Client: The target is the transcriptional repressor NrdR from Fusobacterium nucleatum: MKCPFCSSEDTKVVDSRTTIDGSTKRRRECNNCLKRFSTYERFEESPIYVVKKDNRRVKYDREKLLRGLTFATAKRNVSREELDKIITDIERSLQNSLISEISSKDLGEKVLEKLRELDQVAYVRFASVYKEFDDIKSFIEIVEEIKKD

The starting nanobody is: QVQLVETGGGLVQPGGSLRLSCTASGFTNGITFENWVRQAPGKGLEWLSGIFSRGSSESYADSVKGRFTISRDNAKNTLYLQMNSLQPDDTAVYFCARFVYFLFDKRYYAHDYWGQGTQVTVSS

How does it sit, numbering each chain sequentially?

Consultant: It lies against a largely helical surface. Framework Leu45 and Trp47 meet the target between Arg116 and Lys131, CDR1 and CDR2 touch target Phe133, and CDR3 reaches target Phe71 and Arg125. All structures and outcomes here are computed; none of these binders has been made or assayed.

Client: Binder Tyr101 touches target Phe71, Leu103 touches target Lys147, and Asp112 forms a salt bridge with target Arg125. What about Y101I, L103D and D112Y, all in CDR3?

Consultant: This mutant scores far below the start, which remains the parent sequence. It has no reliable pose. Losing the salt bridge may matter, but the changes cannot be separated.

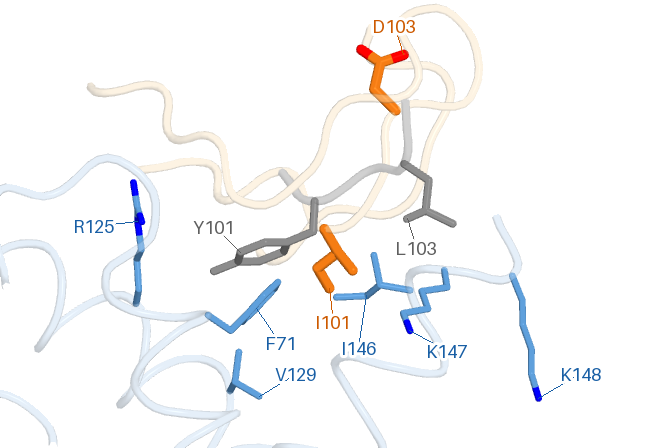
Y101I and L103D overlaid on the earlier pose near target Phe71 and Lys147, with old side chains gray, new ones orange and target residues blue. The close-ups each come from a single predicted structure, whose polar contacts are dashed; the discussion ignores those that don't recur across predictions.

Client: And D112Q with F33Y, where CDR1's Phe33 rests against target Ser128, Val129 and Phe133?

Consultant: The pair is expected to reduce affinity sharply and is set aside. No clear placement emerges, perhaps because glutamine lacks the charge or the added hydroxyl fits poorly.

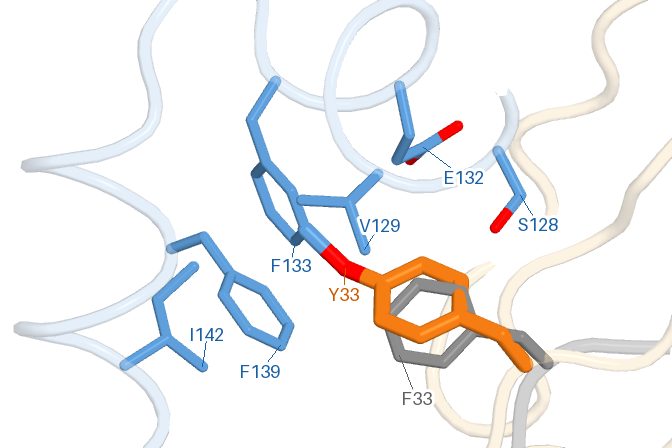
F33Y beside target Ser128, Val129 and Phe133.

Client: In CDR2, Ser57 hydrogen-bonds to target Glu132 and Ser59 touches target Lys131. What do S57E and S59T do?

Consultant: They score about level, so the parent sequence stays. Thr59 meets both target residues, while Glu57 only grazes Glu132, possibly avoiding its like charge.

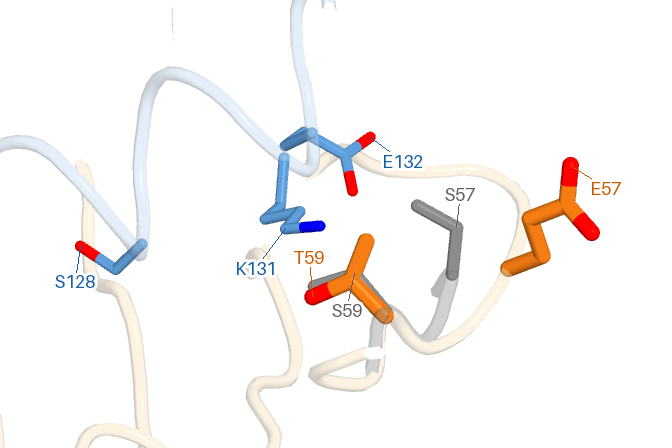
S57E and S59T near target Lys131 and Glu132.

Client: Suppose F33I and Y101F accompany F52W, where CDR2's Phe52 contacts target Glu132 and Phe133?

Consultant: Predicted affinity hardly moves, and none is kept. Ile33 loses target Phe133, Trp52 adds target Ile142, and Phe101 adds target Arg125, Val129 and Phe139. Gains and losses may cancel.

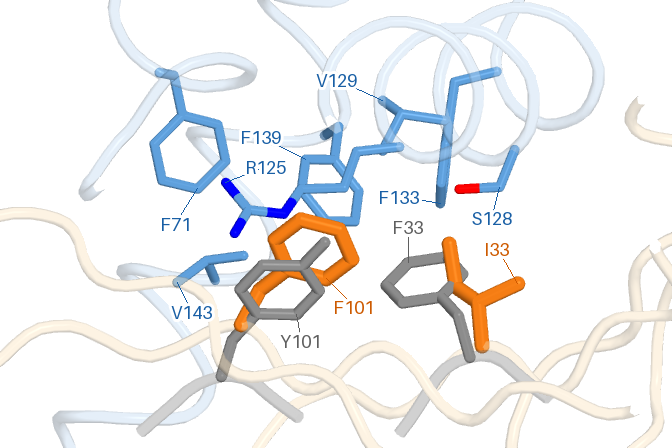
Y101F and F33I around target Phe71, Val129 and Phe139.

Client: What about F33I with Y109E? CDR3's Tyr109 only brushes target Lys75.

Consultant: That is expected to enhance affinity, and becomes the parent sequence. Ile33 trades target Phe133 for Phe139, and Glu109 forms a salt bridge with target Lys75. Either the charge pair or the hydrophobic repacking could be responsible.

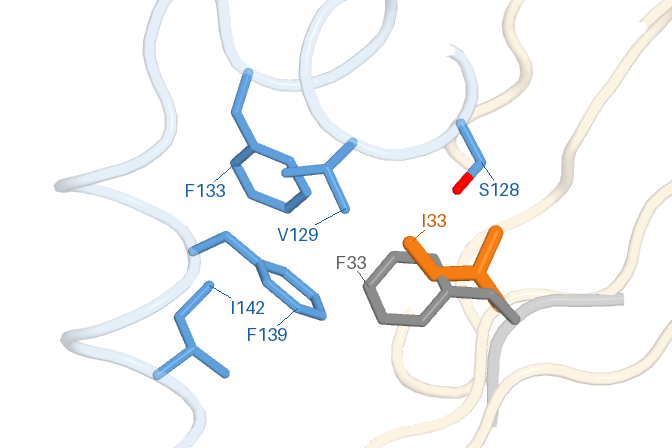
F33I among target Val129, Phe133 and Phe139.

Client: Binder Ser59 now touches target Lys131 and Glu132, and Asp112 still pairs with target Arg125. How do S59G and D112K fare?

Consultant: They score far below the parent sequence and are dropped. The pose is uncertain, though lysine would plausibly repel that arginine.

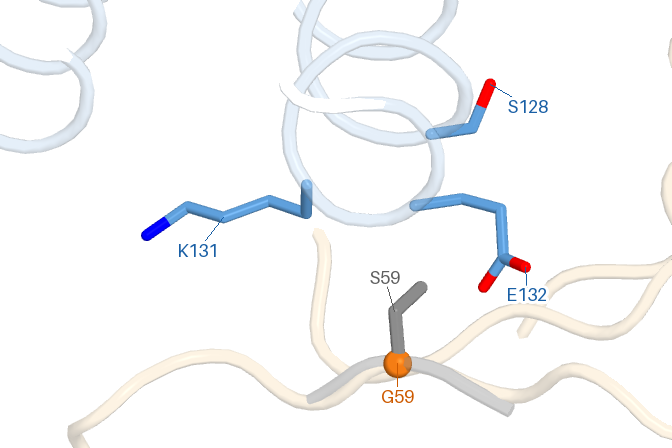
S59G overlaid on the earlier pose near target Lys131 and Glu132.

Client: In CDR3, Tyr108 contacts target Phe71 and Ile140 and hydrogen-bonds to target Glu144; Ala110 skims target Ala74, Lys75 and Arg125. What of Y108V with A110I?

Consultant: This mutant scores above the parent sequence and replaces it. Val108 lies against target Phe71 and Val143, and Ile110 against target Phe71 and Arg125. Branched nonpolar groups around that ring apparently outweigh the lost hydrogen bond.

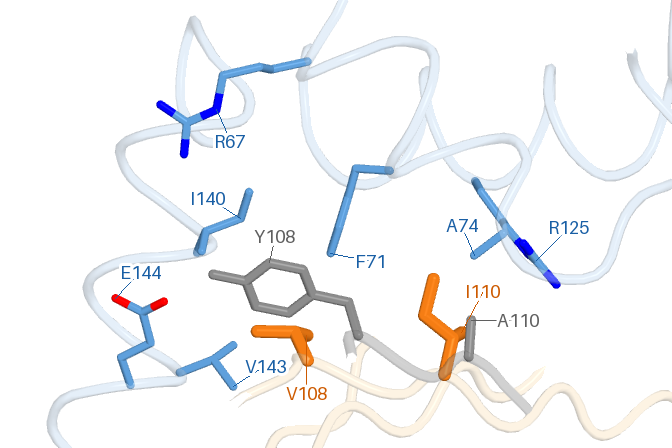
Y108V and A110I near target Phe71, Arg125 and Val143.

Client: Consider E34Q, F99L and Y101F. Binder Glu34 has no stable contact, Phe99 touches target Val124, Arg125 and Ser128, and Tyr101 now meets target Phe71, Phe139 and Val143.

Consultant: Enhanced affinity is expected, and all three carry forward. Gln34 stays off the target, Leu99 keeps only target Arg125, and Phe101 adds target Val129. Removing the hydroxyl may suit this greasy patch, although its contribution is not isolated.

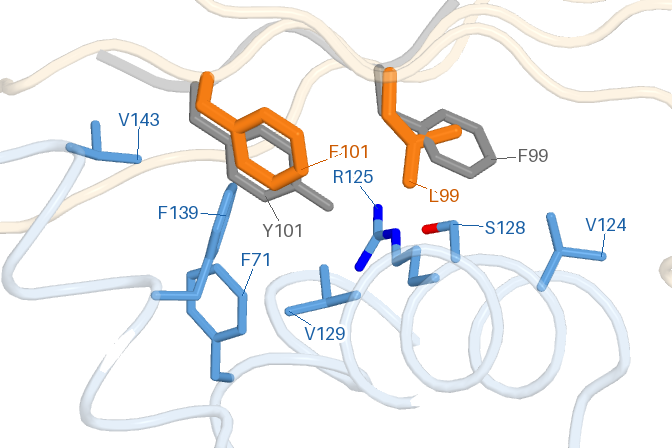
Y101F and F99L beside target Phe71, Arg125 and Val129.

Client: How about S57N and D112R, changing the partners of target Glu132 and Arg125?

Consultant: A large reduction in affinity is expected, so neither stays. No dependable pose appears; facing arginine with arginine is a likely problem.

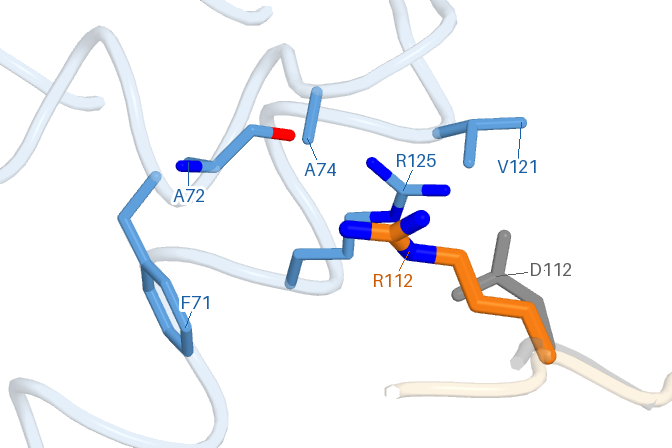
D112R overlaid on the earlier pose near target Val121 and Arg125.

Client: What if F101Y restores the hydroxyl by target Phe71 while D112G removes the bridging side chain?

Consultant: The parent sequence scores far above this mutant and is retained. The pose shifts, Tyr101 keeps only target Phe139, and Gly112 makes no lasting contact. Both losses could contribute.

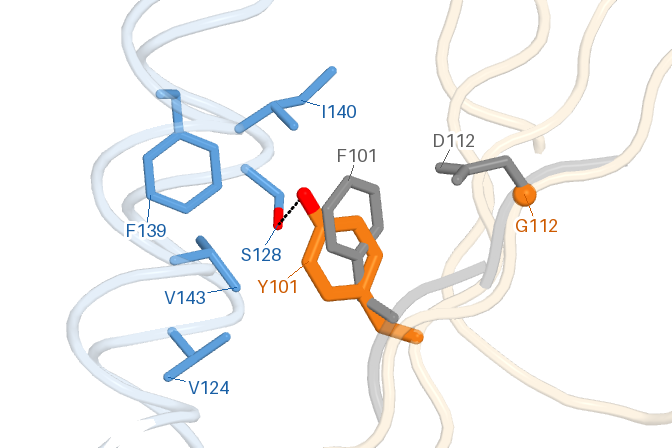
F101Y and D112G near target Val124 and Phe139, with the old binder overlaid on the new pose.

Client: Binder Arg54 touches target Ile146, Ser59 target Lys131 and Glu132, and Leu103 target Lys147. What follows from R54T, S59F and L103I?

Consultant: They are expected to reduce affinity greatly and are discarded. Thr54 keeps its contact, Phe59 adds target Ser128, and Ile103 adds target Val143, Glu144 and a backbone hydrogen bond to Lys147. Binder Gly44 loses its hydrogen bond to target Arg116, but the contacts do not readily explain so large a drop.

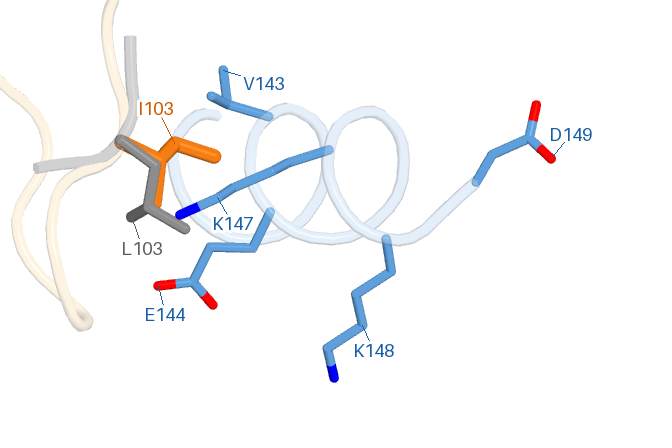
L103I beside target Val143, Glu144 and Lys147.

Client: And I33R with V108I? Binder Ile33 sits on target Ser128, Val129 and Phe139; Val108 on target Phe71, Ile140, Val143 and Glu144.

Consultant: That scores far below the parent sequence, which stands. Arg33 exchanges its packing for a hydrogen bond to the backbone of target Ser128, and Ile108 keeps only target Phe71. Charge probably suits the first site poorly, and extra bulk may disturb the second.

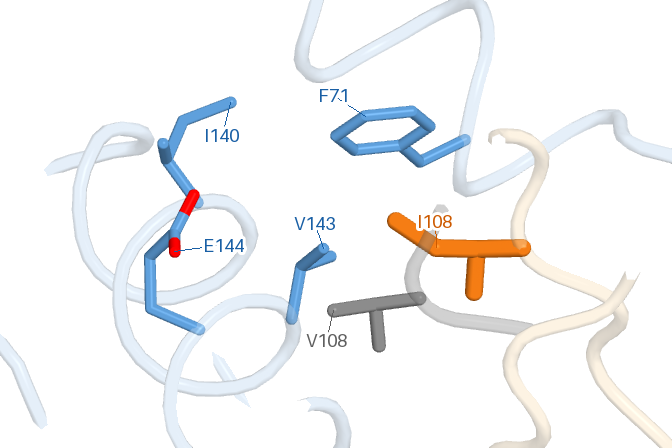
V108I near target Phe71, Ile140 and Val143.

Client: In CDR2, Phe52 now touches target Phe133 and Phe139, while Ser57 bonds to target Glu132 and binder Glu58 grazes it. What about F52W, S57G and E58I?

Consultant: Expected affinity falls steeply, so they are left behind. Trp52 contacts target Glu132, Phe133 and Ile142, while Gly57 and Ile58 scarcely reach Glu132. Earlier mutants tolerate Trp52 or the loss of that hydrogen bond, so the combination, the newer background or Ile58 may be responsible.

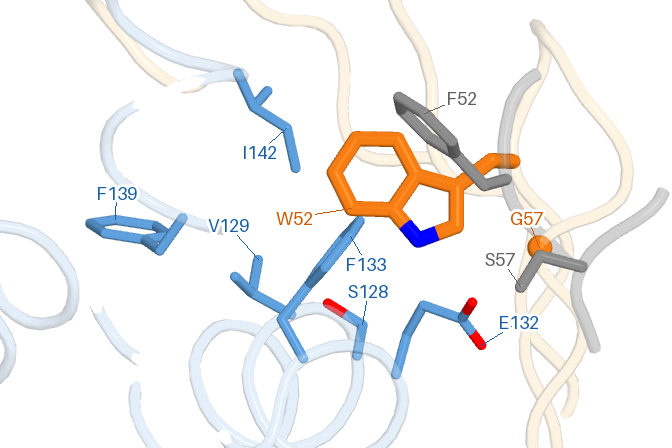
F52W and S57G around target Glu132, Phe133 and Ile142.

Client: What if that same Phe52 undergoes F52P, alongside N35S? CDR1's Asn35 lightly touches target Ser128.

Consultant: This scores far below the parent sequence and is not kept. Ser35 hydrogen-bonds to target Ser128, and Pro52 meets target Glu132 and Ile146. The new bond probably cannot replace the aromatic packing, and proline may distort the loop.

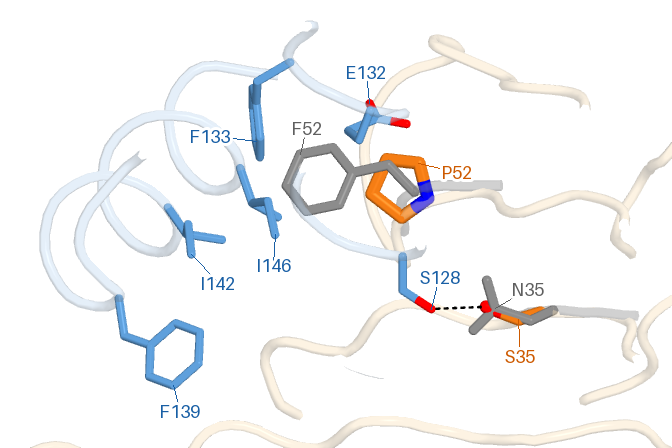
F52P and N35S near target Ser128, Phe133 and Phe139.

Client: Binder Ser59 lies against target Lys131 and Glu132, Leu103 meets target Lys147, and Asp112 bridges to target Arg125. How do S59T, L103E and D112T fare?

Consultant: Together they are expected to reduce affinity markedly, so the parent sequence holds. The mutant cannot be placed reliably. An earlier mutant tolerates Thr59, so the missing salt bridge or the new charge at position 103 seems a likelier cause.

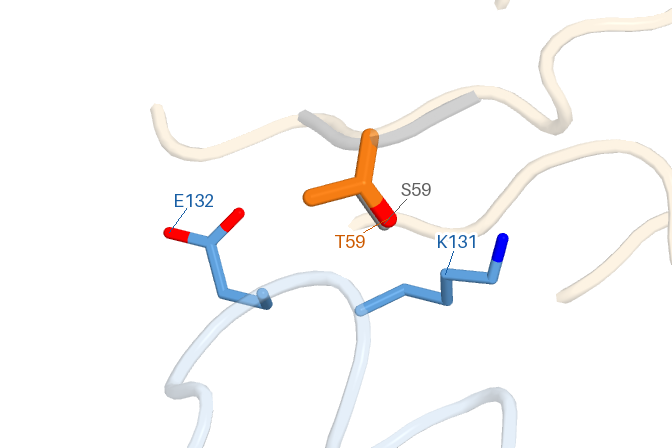
S59T overlaid on the earlier pose near target Lys131 and Glu132.

Client: Neither binder Gln34 nor Phe104 holds a steady contact. What do Q34E and F104R do?

Consultant: Predicted affinity is essentially unchanged, and the parent sequence stays. Neither new residue engages the target, which may explain the tolerance.

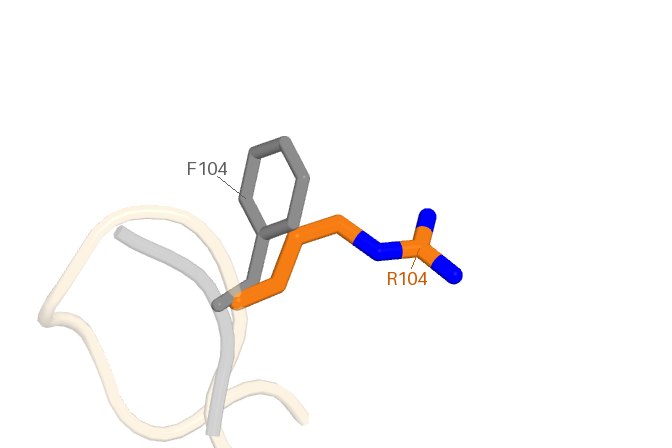
F104R, with no target residue close enough to draw.

Client: Which design is best overall?

Consultant: The one carrying F33I, E34Q, F99L, Y101F, Y108V, Y109E and A110I. It scores far above the start, with a confidently predicted interface: QVQLVETGGGLVQPGGSLRLSCTASGFTNGITIQNWVRQAPGKGLEWLSGIFSRGSSESYADSVKGRFTISRDNAKNTLYLQMNSLQPDDTAVYFCARLVFFLFDKRVEIHDYWGQGTQVTVSS

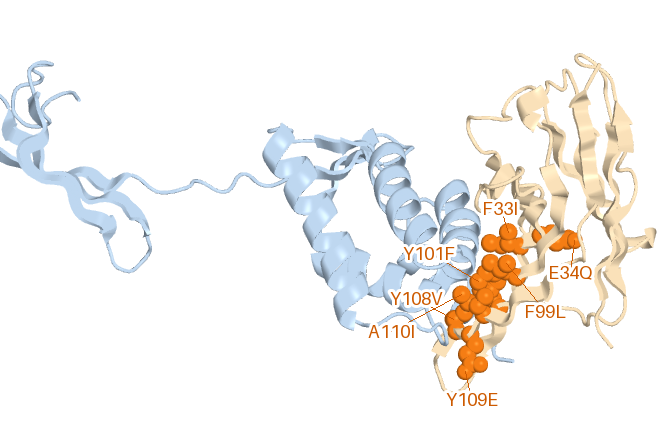
The final complex, with the target pale blue, the binder pale orange and side chains differing from the start as orange spheres.

Client: So what does this target want from a binder?

Consultant: The predictions favor nonpolar cover for target Phe71, Val129, Phe133, Phe139 and Val143, supplied by aromatic Phe52 and Phe101 and branched Ile33, Val108 and Ile110 on the binder. They also favor acids nearby: Asp112 for target Arg125 and Glu109 for target Lys75. Framework Leu45 and Trp47 add backbone hydrogen bonds, though neither is varied.

The predictions argue most consistently against replacing Asp112: every mutant lacking it scores far lower, although each has other changes too. Arginine at binder position 33 and proline at 52 also look unfavorable, with the same caveat, as does gaining a hydrogen bond at the expense of hydrophobic packing.